# Side-chain changes in a minibinder against an Spx/MgsR family protein

The target is an Spx/MgsR family RNA polymerase-binding regulatory protein from a Myxococcales bacterium: MKVYYYPKCGTCRKLLKWLENEGVEASVVDIVESPPSRVELESLVERSGLPLSKWFNTSGLSYRNGGFSERLKTMTRNEALDALAADGKLIKRPIVVYGDKVWVGLTELPL

The starting binder has 70 residues: NMSPRERTMLAFALALVQYFKAKLRELRASGRGTREEIARAERLFRRALRRMKRKLSPEAWREVEEELNQ

In silico complex, binder last:
């Protein structure tokens, strides 16, 4: 199991603590320091089955300062993927990867 | 029919079931896990299943039971 996280993200810290308490071992990646490559990001988006808009960290400064709430209305898919790959601060977190499954922005846990 | 939110929770619960099944298979393989390590993983798995049963709808829990029987 692999988790992309941001150290200052409260939801990310809750998820990692929960996995630890459950005895689930996970590889953790700081999404700002080591963002997924452009090719990997596209694969993750497809495997998540979510619309690309759900992949944006809408509460972040990069999203607001970049004006993405308006820009996304006219951006192509490739332009949006390029933007996400260029700035890990734009990417919604946490991201959980296990096998061929990808979860984005888990705010509720089954336990 | 389950909500999208509950379907996401169920999908993650099923992934946890598969995680623990794979972990136990590896620990139980000849010479790889101690008896204490196996027992701890079994206790954690049972605890997780009890929480899933409480949190998930009966429909969703049935899918977890089917996965357990595989």
């Amino acid at each position: 199991m692999k988790v992309y996280y941001y150290p200052k993200c409260g939801t990310c810290r809750k998820l990692l603590k929960w996995l630890e308490n459950e005895g689930v071992e996970a590889s953790v990646v700081d999404i700002v320091e080591s963002p997924p490559s452009r090719v990997e990001l596209e694969s993750l988006v497809e495997r998540s089955g979510l619309p690309l808009s759900k992949w944006f960290n809408t509460s972040g400064l990069s999203y607001r300062n970049g004006g993405f709430s308006e820009r996304l209305k006219t951006m192509t898919r490739n332009e949006a993927l390029d933007a996400l790959a260029a700035d890990g601060k734009l990417i919604k977190r946490p991201i959980v990867v296990y096998g061929d499954k990808v979860w984005v922005g888990l705010t509720e846990l089954p336990l | 029919n389950m909500s999208p939110r509950e379907r996401t929770m169920l999908a993650f619960a099923l992934a946890l079931v598969q995680y623990f099944k794979a972990k136990l298979r590896e620990l139980r393989a000849s010479g790889r896990g101690t008896r204490e390590e196996i027992a701890r993983a079994e206790r954690l798995f049972r605890r997780a299943l009890r929480r899933m049963k409480r949190k998930l709808s009966p429909e969703a829990w049935r899918e977890v039971e089917e996965e357990l029987n595989q």

The site combines a target helix (W18 to E22), strand residues (V96, Y98, W103), the G23 to E25 loop and the C-terminal tail (L106 to L111). The binder's first helix lays F12, Y19 and F20 against this largely hydrophobic surface, while its second reaches target N21, E22 and the tail.

All structures and binding effects here are predictions from computer-built interfaces, with nothing measured. Below, target residues are labelled as such, and the rest belong to the binder. Each variant is made from the best design so far, the parent sequence.

## 1. R51H/M52V

R51H/M52V, in helix 2, comes out far behind in the prediction. R51 forms a salt bridge with target E22 and rests against target L111, whereas the shorter, mostly neutral histidine offers only a hydrogen bond to that glutamate. Position 52 shifts from target L111 to P110. Losing the charge pair may be the cost, but the two changes aren't separated.

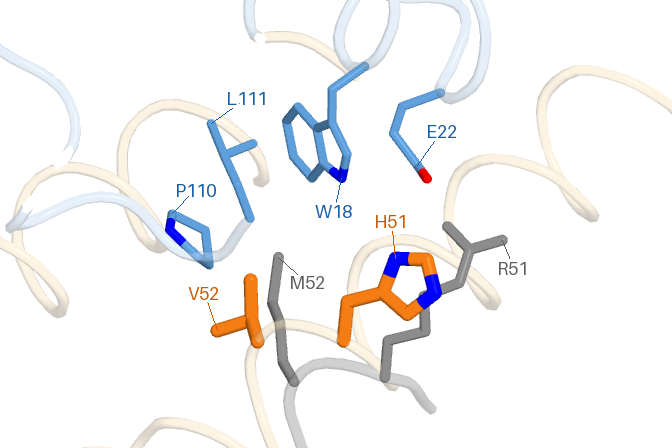
R51H/M52V near target W18, E22, P110 and L111, with old side chains gray, new ones orange and target residues blue. In every panel, a dashed line is a polar contact in that particular model; the text goes by what most predictions agree on, which may be fewer bonds.

## 2. R51E

With R51E alone, the design is far less likely to bind, by the model. A negative charge replaces the positive partner of target E22, and the binder can no longer be placed reliably. Repulsion between the two carboxylates is a likely reason.

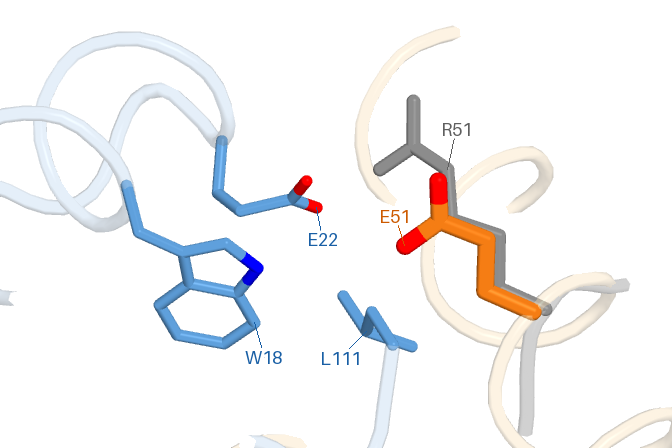
R51E overlaid on the parent's pose, near target W18, E22 and L111.

## 3. F20V

F20V falls far behind in the prediction. The helix 1 phenylalanine lies against target V24, and with valine no dependable pose emerges. Valine has less reach and, being beta-branched, suits helices less well; either could matter.

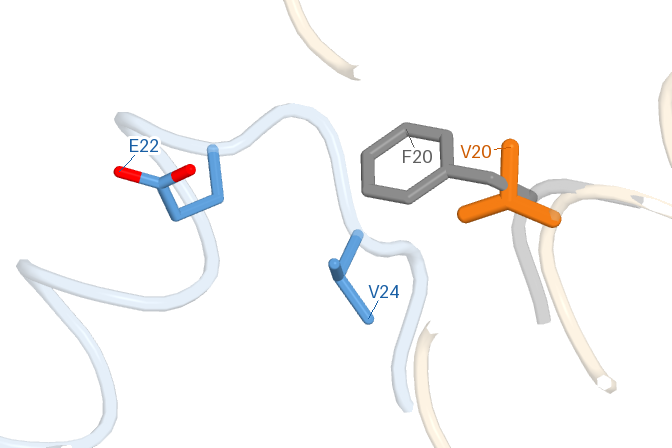
F20V superimposed on the parent's pose, beside target E22 and V24.

## 4. R51K/L68A

R51K/L68A comes out ahead in the prediction. Lysine keeps both the salt bridge to target E22 and the contact with target L111, as suits a positive charge on a long aliphatic stem. Position 68, in helix 3, has no lasting target contact before or after.

Elsewhere, K55 gains a hydrogen bond to the backbone of target L109, while A11 and L44 lose their packing against target W103 and E22, respectively. Neither change can be credited alone, and both enter the parent sequence.

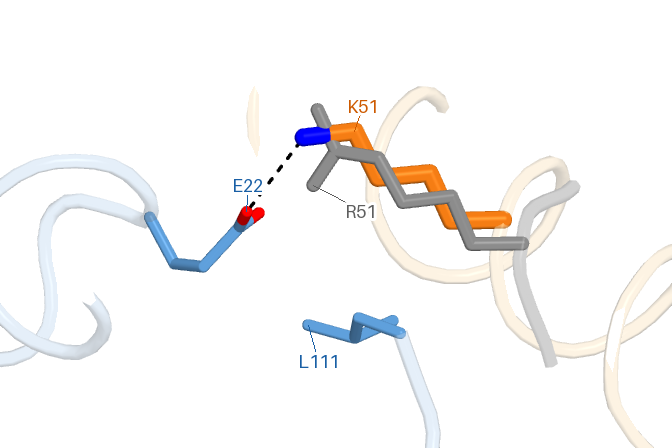
R51K beside target E22 and L111.

## 5. M9Q/F12L

By the model, M9Q/F12L makes binding much less likely. In helix 1, F12 nestles among target W18, V96, W103, L106, L109 and P110; the smaller leucine loses target V96, W103 and L109. M9 runs along target E108, L109 and P110, while the polar glutamine retains only the first.

A11 regains target W103, but K55 loses its backbone hydrogen bond. Together, the changes appear to leave the hydrophobic patch poorly filled.

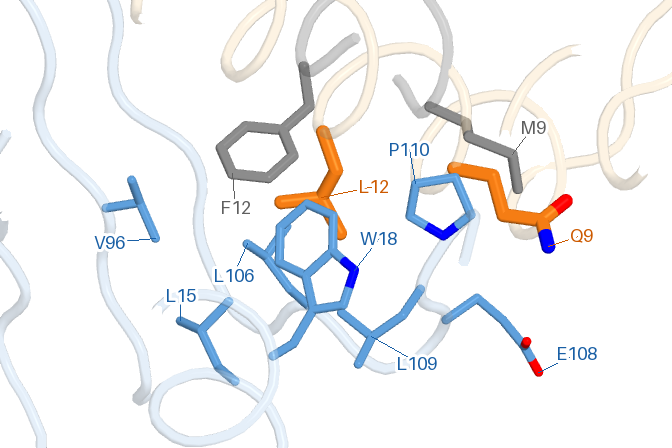
M9Q/F12L among target W18, V96, L106, E108, L109 and P110.

## 6. T8V/L44E

The prediction puts T8V/L44E far behind. T8, in helix 1, only grazes target W103 and L106, and V8 brushes target V24 instead, suggesting that the binder has shifted. In helix 2, L44 skims target E22 and G23, while E44 makes no stable contact. An acid near target E22 could be unfavorable, though such light contacts don't establish the cause.

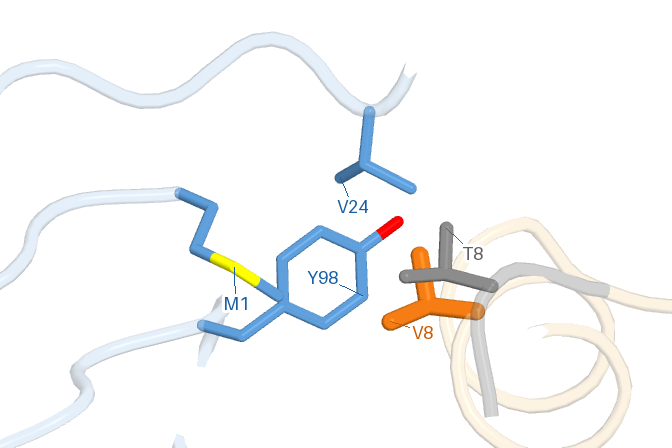
T8V near target M1, V24 and Y98, with the old binder overlaid on the new pose.

## 7. L56M

L56M is about as likely to bind as the parent sequence, by the model. This loop leucine only brushes target P110, methionine has no persistent contact, and F12 loses touch with target L109. Exchanging similar hydrophobic residues at the rim seems to matter little. The parent sequence keeps L56.

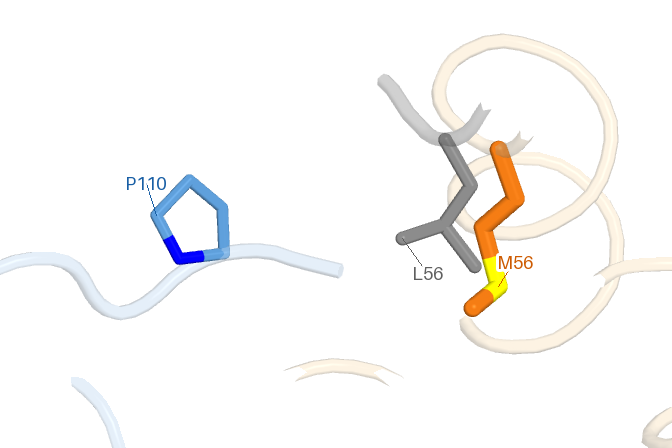
L56M beside target P110.

## 8. M9K/A22V

M9K/A22V, in helix 1, comes out behind in the prediction. Methionine's packing along target E108, L109 and P110 shrinks to a glancing contact between lysine and that glutamate, with no salt bridge. Position 22 grazes target Y98 either way. The lost tail packing is the more visible explanation, although A22V may contribute.

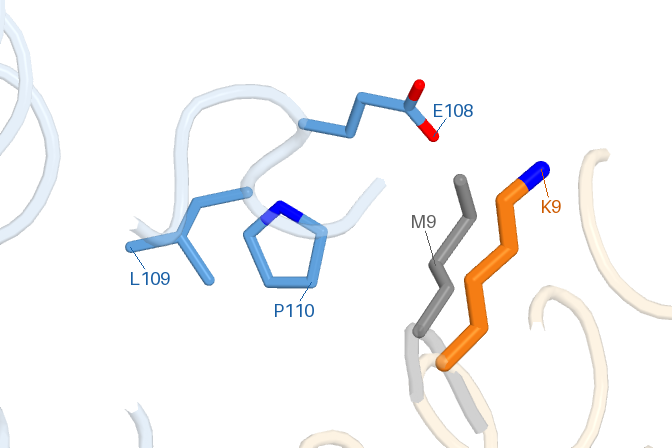
M9K alongside target E108, L109 and P110.

## 9. Y19W/K51L

The Y19W/K51L variant is far less likely to bind, by the model. Y19 sits against target V24 and Y98 and hydrogen-bonds to the backbone of target E25. Tryptophan is bulkier and lacks the hydroxyl, while leucine at 51 cannot form a salt bridge with target E22. Either loss could explain why no convincing pose is found.

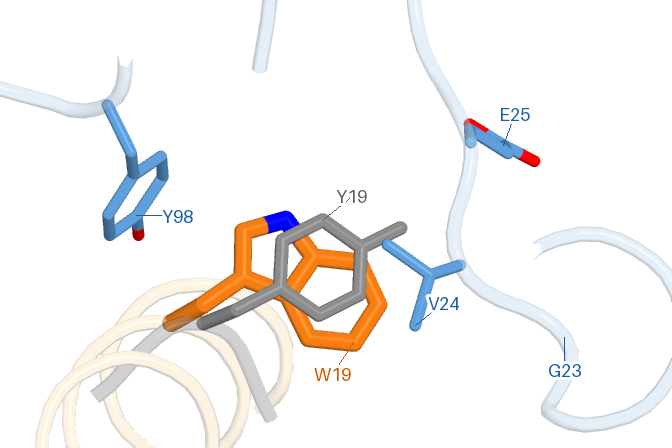
Y19W placed on the parent's pose, with target G23, V24, E25 and Y98.

## 10. M9A/K55A

M9A/K55A lands behind the parent sequence in the prediction. A9 only skims target E108 and P110. In helix 2, A55 still meets target P110 but gives up lysine's contact with target L111 and its hydrogen bond to the target L109 backbone. F12 and A13 also lose target P110. Shortening both side chains probably loosens the hold on the tail.

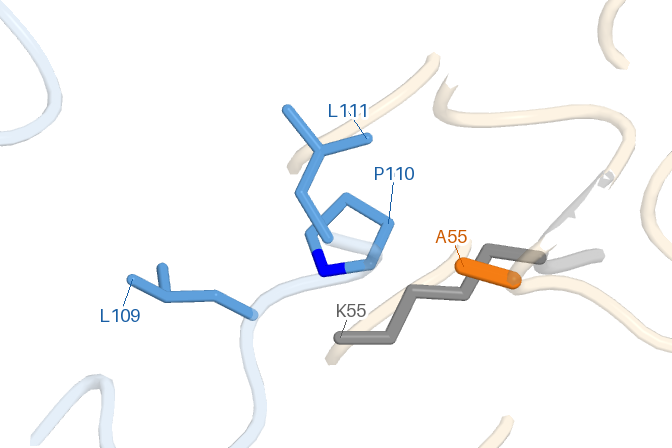
K55A near target L109, P110 and L111.

## 11. K55Q

K55Q leaves the design less likely to bind, by the model. Glutamine preserves the packing against target P110 and L111 but not the hydrogen bond to the target L109 backbone. F12 also loses target L109, and A13 loses target P110. Lysine's longer reach and charged tip may be better suited to the tail's backbone oxygens.

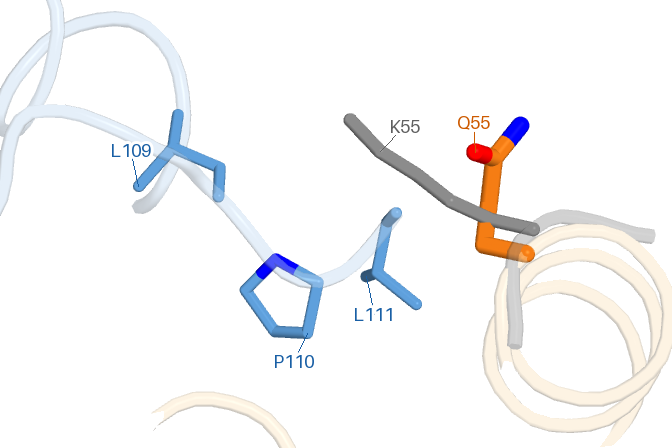
K55Q beside target L109, P110 and L111.

## 12. F12W/Y19I

In the prediction, F12W/Y19I ends up far behind. No reliable pose remains to show new contacts. Tryptophan may be too large for F12's place between target W18, V96 and W103, and isoleucine has neither the ring nor the hydroxyl that Y19 presents to target V24, E25 and Y98.

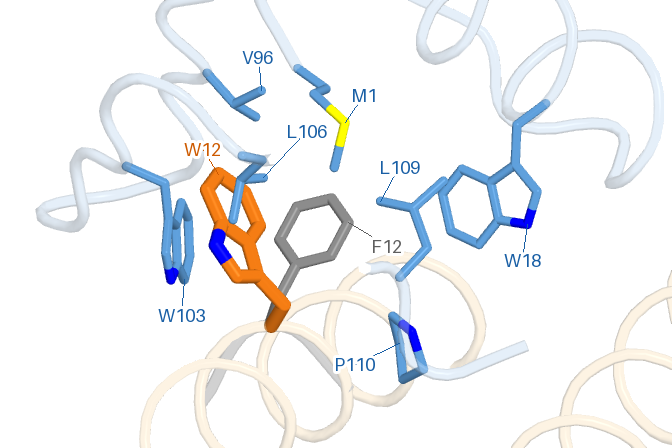
F12W overlaid on the parent's pose, amid target W18, V96, W103, L106, L109 and P110.

## 13. M52A

M52A makes the design more likely to bind, by the model. Methionine in helix 2 presses against target L111, which alanine scarcely reaches. M9 now takes up that leucine, R5 gains a hydrogen bond to the target L109 backbone, and F12 picks up target M1. In exchange, F12 loses target L106 and L109, and A13 loses target P110.

Removing bulk plausibly lets the tail settle differently against helix 1. M52A joins R51K/L68A in the parent sequence.

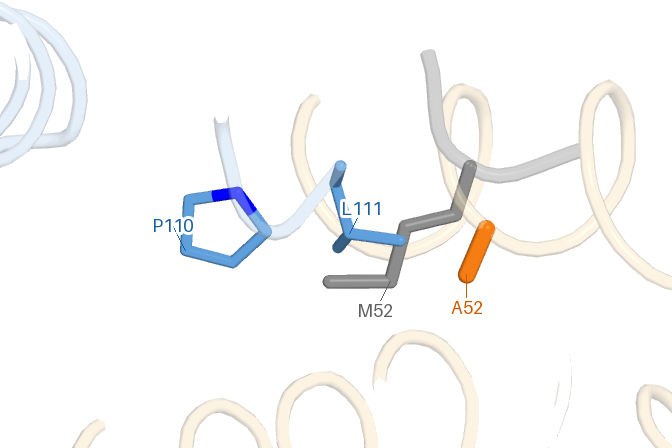
M52A next to target P110 and L111.

## 14. F12M/F20R

F12M/F20R comes out far behind the new parent sequence in the prediction. F12 there contacts target M1, W18, L19, V96, W103 and P110, while F20 only brushes target E22 and G23. The variant has no trustworthy pose. Flexible methionine may replace the flat ring poorly, but F20V has already shown that position 20 is sensitive too.

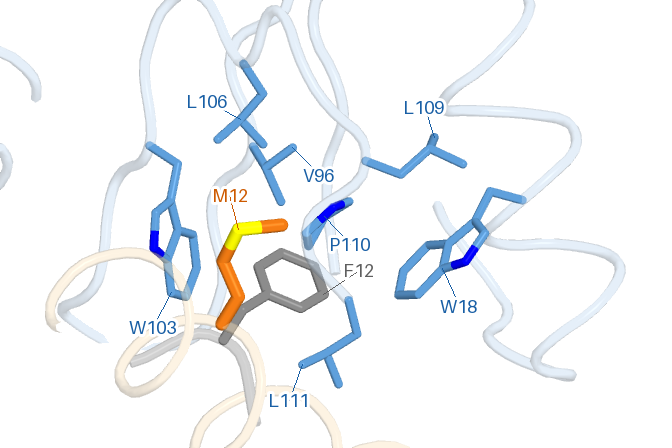
F12M superimposed on the parent's pose, with target W18, V96, W103 and tail residues including P110.

## 15. R5H/F12Y

With R5H/F12Y, binding is much less likely, by the model. Histidine, early in helix 1, loses R5's salt bridge to target E108 and its hydrogen bond to the target L109 backbone. Y12 keeps target W18, W103 and P110 but trades target M1, L19 and V96 for L109 and L111, perhaps because its hydroxyl fits the nonpolar patch badly.

M9 also loses target L111. New packing of T8 against target P110 and a salt bridge from R47 to target E22 evidently don't compensate.

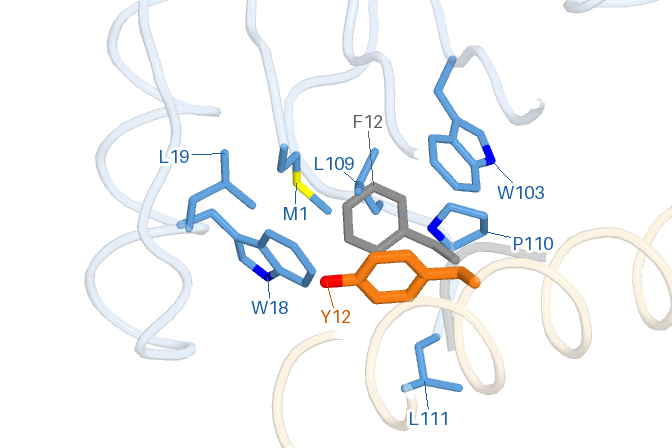
F12Y among target M1, W18, L19, W103, L109, P110 and L111.

## 16. Y19A/R47V

The prediction places Y19A/R47V far behind. Alanine removes the ring that meets target V24 and Y98, along with the hydrogen bond to the target E25 backbone. Valine, in helix 2, cannot replace R47's hydrogen bond to the target N21 backbone. The binder has no well-defined placement, and either change could be responsible.

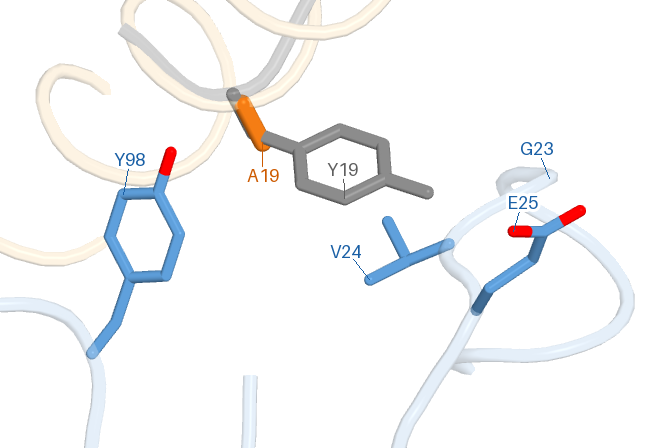
Y19A placed on the parent's pose, near target G23, V24, E25 and Y98.

## What this target wants from a binder

The best design overall is R51K/M52A/L68A, which has a confidently modelled interface and comes out far ahead of the start in the prediction.

Its sequence is: NMSPRERTMLAFALALVQYFKAKLRELRASGRGTREEIARAERLFRRALRKAKRKLSPEAWREVEEEANQ

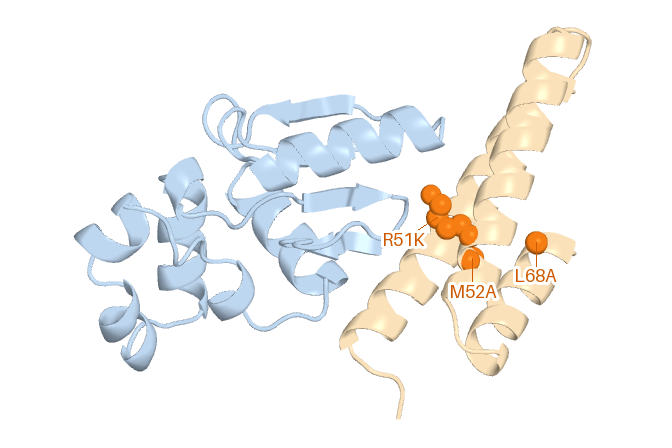
The final complex, with the target pale blue, the binder pale orange and the R51K/M52A/L68A side chains as orange spheres.

The predictions favor an aromatic face on helix 1: phenylalanine at 12 for the patch around target W18, V96 and W103, and tyrosine at 19 for target V24, Y98 and the E25 backbone. Every variant altering either falls far behind, although each carries a second change. Phenylalanine is also preferred at 20, which its light final contacts don't explain.

Around that face, they favor long, positive side chains: K51 for target E22, R5 for target E108, and K55 for the tail backbone, at target L111 in the final design. K23 and R47 add hydrogen bonds to the backbone of target G23 and N21. The tail appears best accommodated by methionine at 9 and a small alanine at 52.

The changes to avoid, by the model, are acids near target E22, a neutral residue at 51 or 55, polar or very short replacements for M9, and reshaping the aromatics at 12, 19 and 20.